How can a small protein hold a site that is part strand edge and part helical face? The strand offers backbone hydrogen bonds, while the helix mixes nonpolar and polar side chains, so a binder must satisfy both with one fold. The site belongs to the terminase large subunit of an unclassified Gualtarvirus, possibly a single domain of it.

Target sequence: MNLYAENMKYVQNHMDEKAEYHKEFEYHSDRLLYEFRFVNLNYGRQTGKSRGIAEFMAHEKIKNPKRDIILASYRAAMWDDIKRNYRNHCLEYGLVPTKNPMFTSFGGNSAKRAVNNGTWWNQFRGLNLIDPIFIFDEPMDIDPRAFLDKFVNSCHYTGLPTFYIIGSQ

Starting minibinder, 63 residues: MFKDWKIFKEKNRIRLENEEGVIIDIYIEDGVLYVEVRSPSGEASEEIMIVVLEALKEFLKKH

Predicted starting complex, target first:
């Protein structure tokens, strides 16, 4: 049992259930966009983080095959371990995903660069992101409202985004 | 469930502290859910992480 994965699974299920509840009562989606879309997880130093993120990603692809997952790390080489573990979990579960996660990087800085660098969002032009999950494998101090505003103005999407900020001390 | 932990509850926060100085903090601030573990060693054991998950479940029942 990987505790990073279990925490992420629990939070994501909670958010998805909450979103479905509000849709049933014709609640305005804009309000949901500004509630609980950011999750900051900081459990100190552990060796299981990369495997946990990968397990969560594989779990979500099994649960919601059309859902977009974007993993962003400090450098491209740093997501290699997560990508390898993701593939291993897919093989273990017999999963052949119809839509693979995107693996990208910040270019050596924090998630703050992703917010402030308009060109970083260009990689999503021409896509319609479906209930996207963004995973930032980087500790960060961000303004969630500014980040959400940048996402809304830069991306085409359906449903509701979720943003995970995974830190280590 | 939280035997051997001091529990501090507020409207948007649950905090657990044990006698070894480990602090588990789960709270909502400015629309962000924070789940934090601080320990003297800088690492969280599997036992600590199980408590974190249980505290998270308890917290999210009300949110």
């Amino acid at each position: 049992m990987n505790l990073y994965a279990e925490n992420m699974k629990y939070v994501q299920n909670h958010m998805d259930e909450k979103a479905e509840y509000h849709k049933e009562f014709e609640y305005h989606s804009d309000r949901l966009l500004y509630e609980f879309r950011f999750v900051n997880l900081n459990y100190g130093r552990q060796t299981g983080k990369s495997r946990g993120i990968a397990e969560f990603m594989a779990h979500e692809k099994i649960k919601n095959p059309k859902r977009d997952i974007i993993l962003a790390s400090y450098r491209a080489a740093m997501w290699d371990d997560i990508k390898r573990n993701y593939r291993n979990h897919c093989l273990e579960y017999g999963l052949v995903p119809t839509k693979n996660p995107m693996f990208t990087s910040f270019g050596g800085n924090s998630a703050k660069r992703a917010v402030n660098n308009g060109t970083w969002w260009n990689q999503f032009r021409g896509l319609n992101l479906i209930d996207p999950i963004f995973i930032f494998d980087e500790p960060m101090d961000i303004d969630p409202r500014a980040f959400l505003d940048k996402f809304v103005n830069s991306c085409h999407y359906t449903g509701l985004p979720t943003f995970y900020i995974i830190g280590s001390q | 469930m939280f035997k051997d932990w001091k529990i501090f509850k507020e409207k948007n926060r649950i905090r657990l502290e044990n006698e070894e100085g480990v602090i588990i903090d789960i709270y909502i601030e400015d629309g962000v859910l924070y789940v934090e573990v601080r320990s003297p060693s800088g690492e969280a054991s599997e036992e600590i992480m199980i408590v974190v998950l249980e505290a998270l479940k308890e917290f999210l029942k009300k949110h």

The structures here are computed, and every effect on binding is a prediction drawn from them, not a measurement.

The binder's fourth strand pairs with target F38 to N42, and its helix lies against the target helix running from L3 to H14. Each trial alters the parent, meaning the best design so far. Substitutions always refer to the binder.

## Trial 1: strand and helix

What does L33->W + L53->T + L60->S do? The variant is expected to be a weaker binder. On the strand, W33 reaches target H14 and M15 but gives up leucine's contact with V11. On the helix, T53 trades packing on target E6 and N7 for a hydrogen bond to N7, and S60 also leaves V11. Lost nonpolar packing is a plausible cause, though no substitution can be singled out.

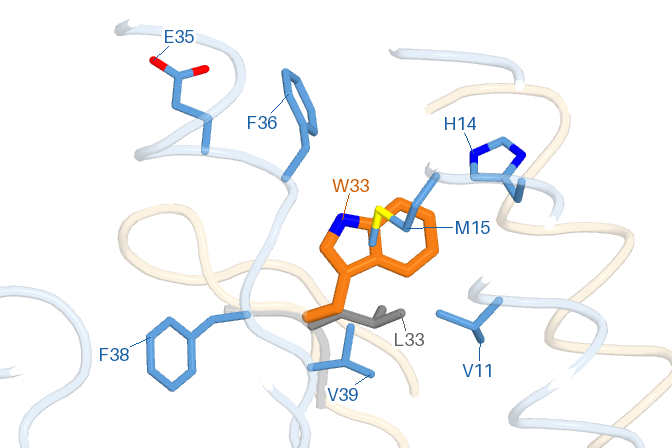
L33->W near target V11, H14, M15 and V39, with the old side chain gray, the new one orange and target residues blue. The close-ups each come from a single predicted structure, whose polar contacts are dashed; only those that persist from model to model count as bonds in the text.

## Trial 2: a hydroxyl group

Does Y34->F, on the pairing strand, matter? Predicted binding is about the same. Either ring rests on target N40, so the hydroxyl appears dispensable. The parent keeps tyrosine.

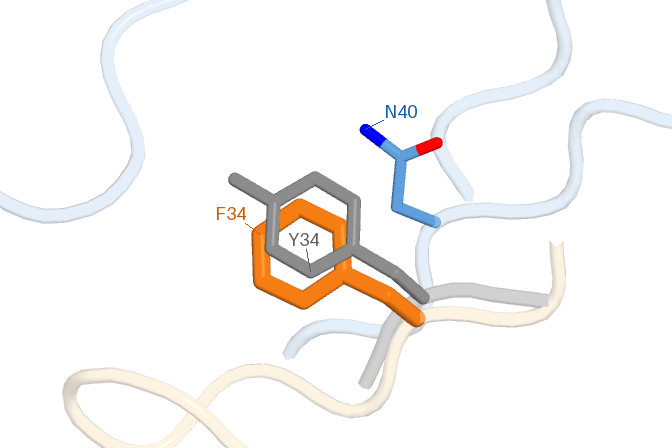
Y34->F beside target N40.

## Trial 3: three packing positions

How does V35->I + V52->N + K57->F fare? A much weaker binder is expected. In the parent, strand residue V35 touches target L41 and Y43, while helix residues V52 and K57 touch Y43 and Y10 respectively. The variant cannot be placed reliably on the target, so its contacts offer no explanation.

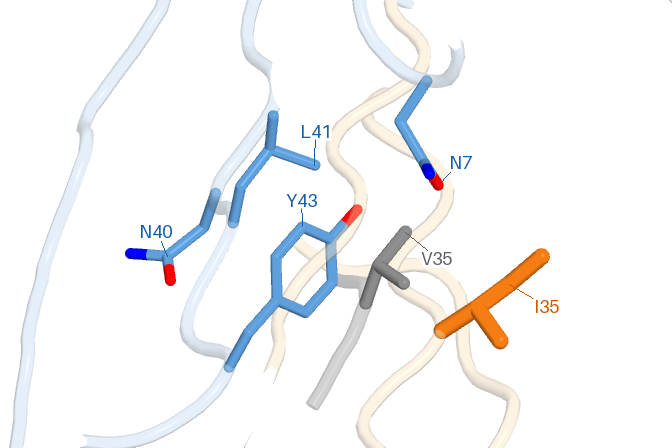
V35->I, laid onto the parent's pose, near target N7, N40, L41 and Y43.

## Trial 4: histidine in the helix

What follows from L56->H? This is expected to be a weaker binder. Leucine packs on target N7 and V11, whereas histidine hydrogen-bonds to N7 and leaves V11. Binder L33 loses V11 too, suggesting that the polar bond does not repay the disrupted hydrophobic cluster.

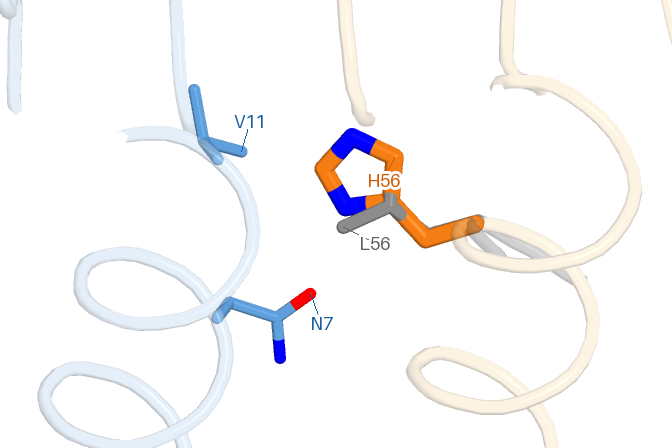
L56->H beside target N7 and V11.

## Trial 5: a ring in the loop

Does S41->W change anything? Expected binding hardly moves, and the parent stands. Serine only grazes target R45, and tryptophan finds no lasting partner. Extra bulk probably offers little without a surface to cover.

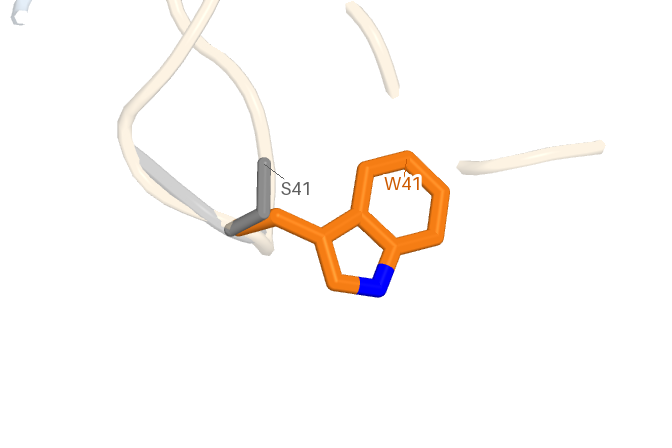
S41->W, with no target residue close enough to be drawn.

## Trial 6: a loop charge

What about E43->L in the same loop? The variant is expected to bind much as the parent does and is not kept. Leucine packs on target R45, which glutamate only brushes, while binder L60 loses contact with target V11.

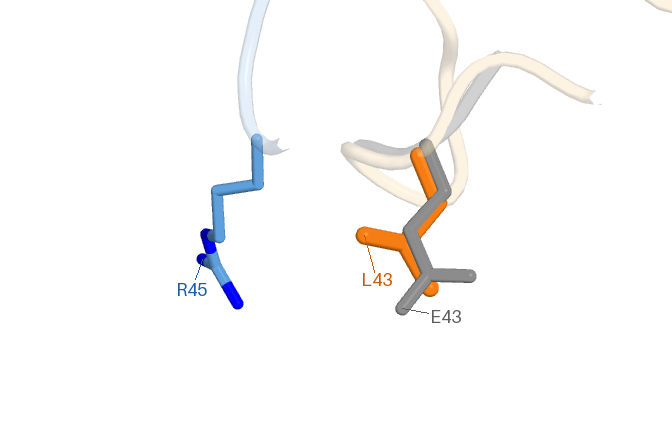
E43->L beside target R45.

## Trial 7: two strands and the helix

Where does I28->L + L33->E + L60->M lead? The result is expected to be a far weaker binder. L28, on the third strand, no longer holds target F36, while M60 preserves leucine's contacts. E33 forms a salt bridge with target K18 but abandons V11 and V39. A carboxylate in this nonpolar spot is the likely problem, though it is not tested alone here.

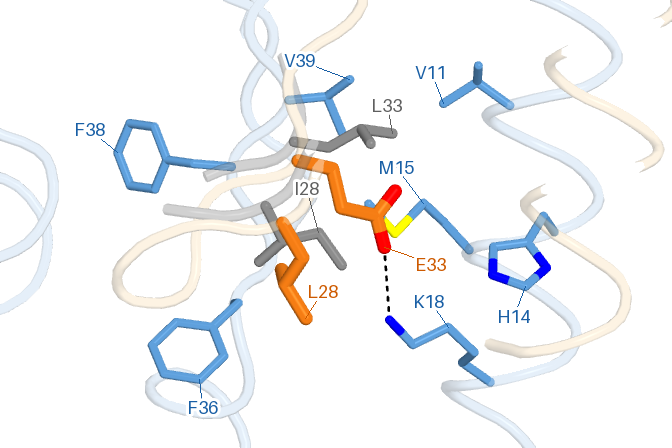
L33->E and I28->L near target V11, K18, F36 and V39.

## Trial 8: branching in the loop

Is E43->I any different from the parent? No real change in binding is expected, so glutamate stays. Isoleucine likewise only skims target R45, and the position seems tolerant.

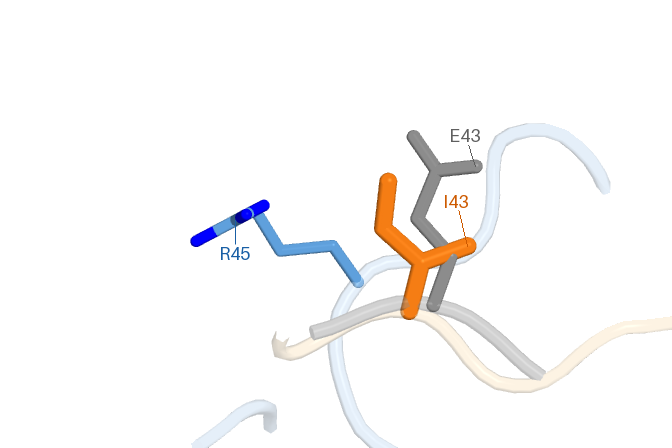
E43->I beside target R45.

## Trial 9: strand, helix and tail

What comes of V35->H + M49->L + H63->Q? The models point to a much weaker binder. H35 retains strand pairing, adds contact with target N7 and hydrogen-bonds to Y43. L49 keeps target L3 but loses Y43, and Q63 preserves the backbone bond to K18. A bulky polar ring at 35 may crowd the space around Y43, but the cause is not isolated.

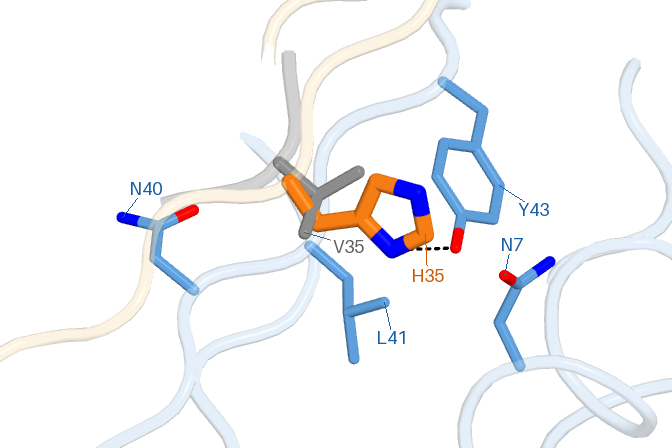
V35->H among target N7, N40, L41 and Y43.

## Trial 10: neighbors on the strand

And what of Y34->N + V35->G + M49->L? This is expected to be a stronger binder, and it becomes the parent. N34 hydrogen-bonds to target N40. G35 gives up packing on L41 and Y43 but keeps its backbone bonds to N40 and N42. L49 now touches target L3, Y43 and T47.

Since L49 also appears in trial 9, its setting may matter. Removing the side chain at 35 could let it settle against Y43.

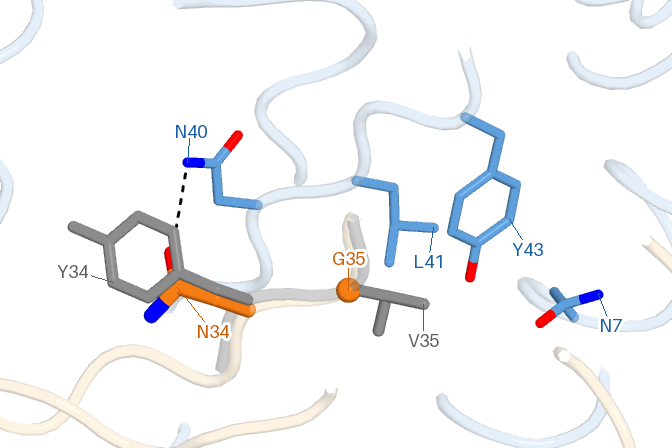
V35->G and Y34->N near target N7, N40, L41 and Y43.

## Trial 11: acid to amide

Does E36->N on the pairing strand register? Expected binding is essentially unchanged, and the parent stays. Both side chains merely skirt target N42 and Y43, so the charge probably contributes little.

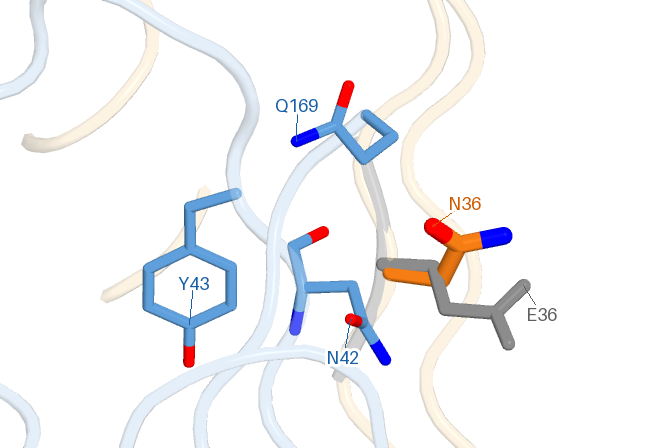
E36->N near target N42, Y43 and Q169.

## Trial 12: nonpolar positions

How about I28->V + V32->H + L53->K? A far weaker binder is expected. V28 still meets target F36, and H32, on the pairing strand, still meets F38 and P144. K53 gains a salt bridge with target E6 but leaves N7. Putting polar groups in place of packed hydrocarbon may be costly even where contacts persist.

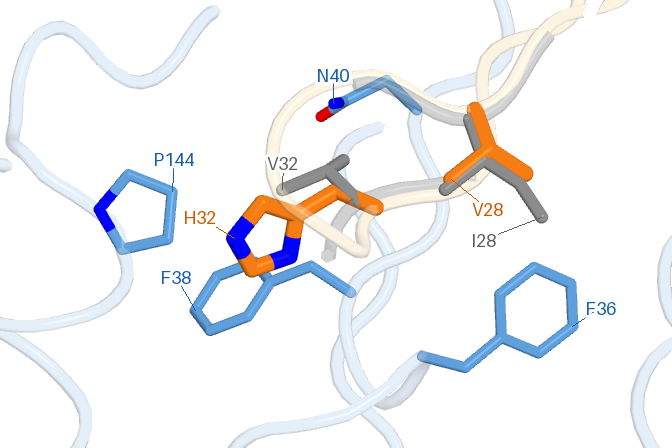
V32->H and I28->V near target F36, F38, N40 and P144.

## Trial 13: an acid on the strand

What does L33->D do alone? The variant is expected to be a much weaker binder. Backbone bonds to target F38 and N40 survive, as does contact with V39, but V11 is lost. A short, charged side chain probably suits this hydrophobic patch poorly, consistent with trial 7.

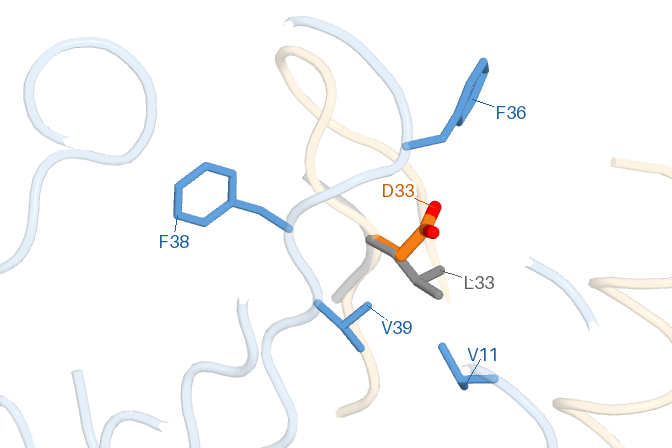
L33->D near target V11, F36, F38 and V39.

## Trial 14: revisiting position 34

What happens on reverting with N34->Y? Predicted binding stays level, and asparagine is retained. Ring packing replaces the hydrogen bond to target N40. The gain in trial 10 therefore seems to come from G35, L49 or both.

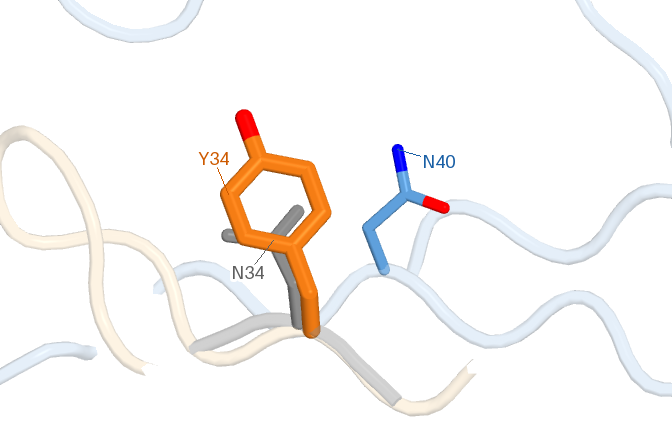
N34->Y beside target N40.

## Trial 15: two isomers and a ring

What is the effect of I28->L + L49->I + K57->Y? This is expected to be a weaker binder. L28 and Y57 keep their target partners, F36 and Y10. I49, however, touches M1 and L3 while losing Y43 and T47, and binder G42 loses its backbone bond to target R45. The altered branching at 49 may unsettle the adjoining loop, though the other substitutions could contribute.

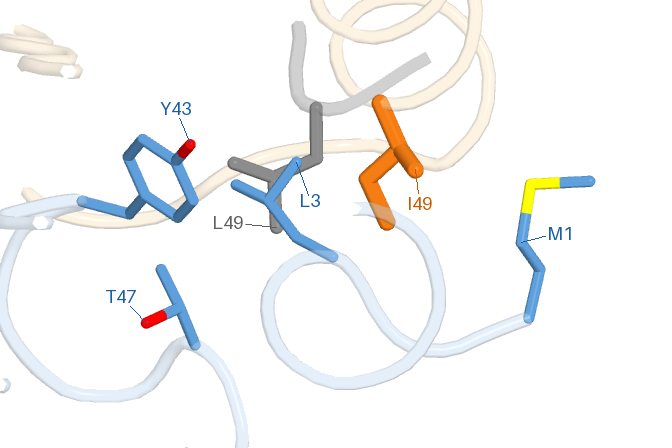
L49->I near target M1, L3, Y43 and T47.

## Trial 16: a shorter helix residue

How does the helix take L53->V? Expect a weaker binder. Valine touches target L3 and E6 but loses N7, and binder E46 comes away from L3. Valine's shorter reach, or its branching next to the backbone, could be responsible.

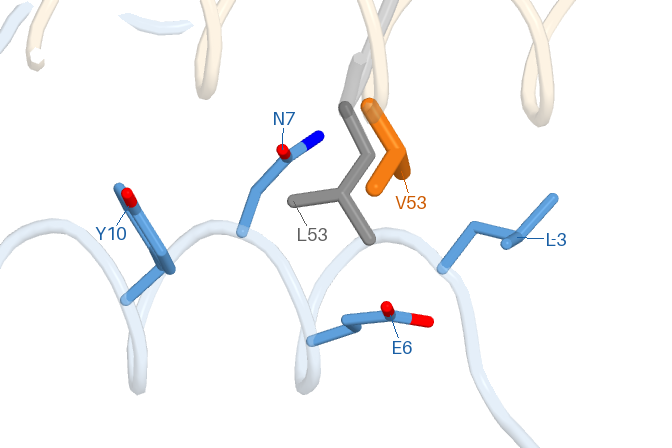
L53->V near target L3, E6, N7 and Y10.

## Trial 17: early in the helix

Does E46->Y alter the picture? It is expected to be an equally good binder, and the parent is unchanged. Both side chains rest on target L3, and the ring finds no new partner.

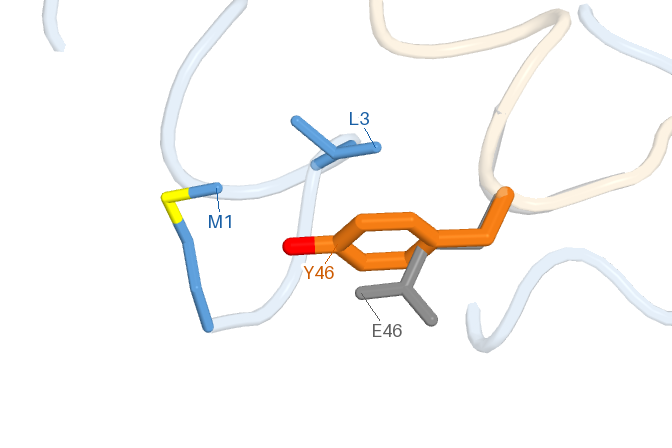
E46->Y near target M1 and L3.

## Trial 18: same size, different shape

What if the substitution is L53->I? The variant is expected to be a weaker binder. Isoleucine contacts target M1, L3 and E6 but misses N7, while binder E43 and E46 lose Q46 and L3 respectively. Because isoleucine matches leucine in size, shape appears to matter here.

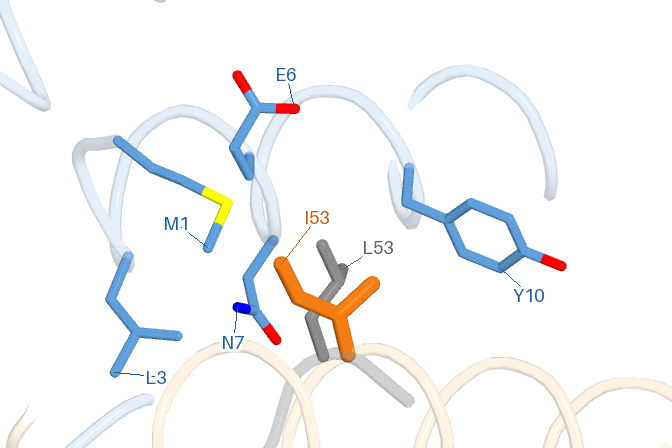
L53->I near target M1, L3, E6, N7 and Y10.

## Trial 19: an amide in the helix

What does I50->Q bring? A stronger binder is expected, and the substitution is kept. Glutamine still packs on target L3. Elsewhere, binder A44 gains a backbone bond to target R45 and L53 reaches Y10, while E46 leaves L3 and L56 leaves N7. Glutamine is more flexible than isoleucine and suits helices well, so it may allow a small reseating of the helix and loop.

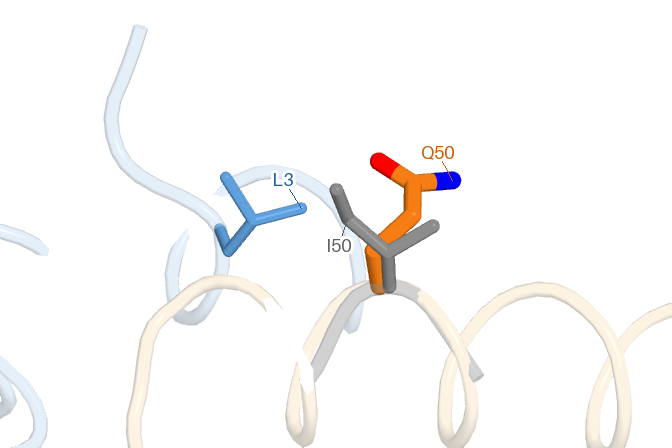
I50->Q beside target L3.

## The resulting design

The best design carries Y34->N + V35->G + M49->L + I50->Q. It is expected to be a much stronger binder than the starting design, with a confidently modeled interface.

Final sequence: MFKDWKIFKEKNRIRLENEEGVIIDIYIEDGVLNGEVRSPSGEASEEILQVVLEALKEFLKKH

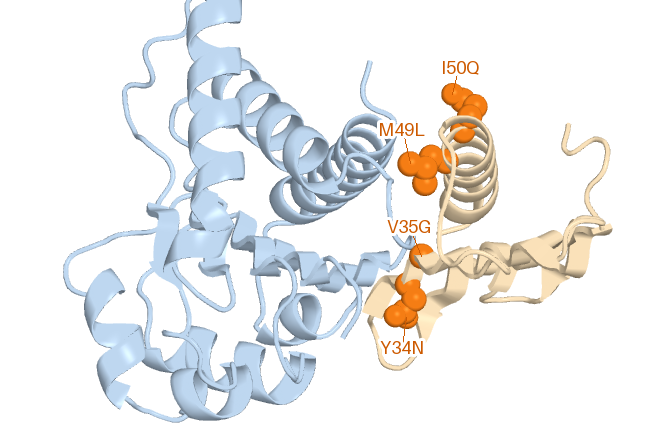
The whole final complex, with the target pale blue, the binder pale orange and side chains that differ from the start as orange spheres.

## What this target wants

The predictions favor backbone pairing from binder positions 33, 35 and 37 to target F38, N40 and N42, continued by a loop that bonds to R45. Around that framework, they favor leucine at binder 33 and 56 to cover target V11, and leucine at 53 against E6, N7 and Y10. Glycine at 35 with leucine at 49 suits the region around target Y43, and glutamine at 50 suits the contact with L3.

Binder I28, V32 and L60 supply further nonpolar packing, although they are varied only in combinations. Positions 34, 36, 41, 43 and 46 tolerate the replacements tried.

The predictions argue against acids at 33, histidine at 56, valine or isoleucine at 53 and, less certainly, enlarging position 35. Above all, they discourage trading well-fitted hydrophobic packing for a new hydrogen bond or salt bridge.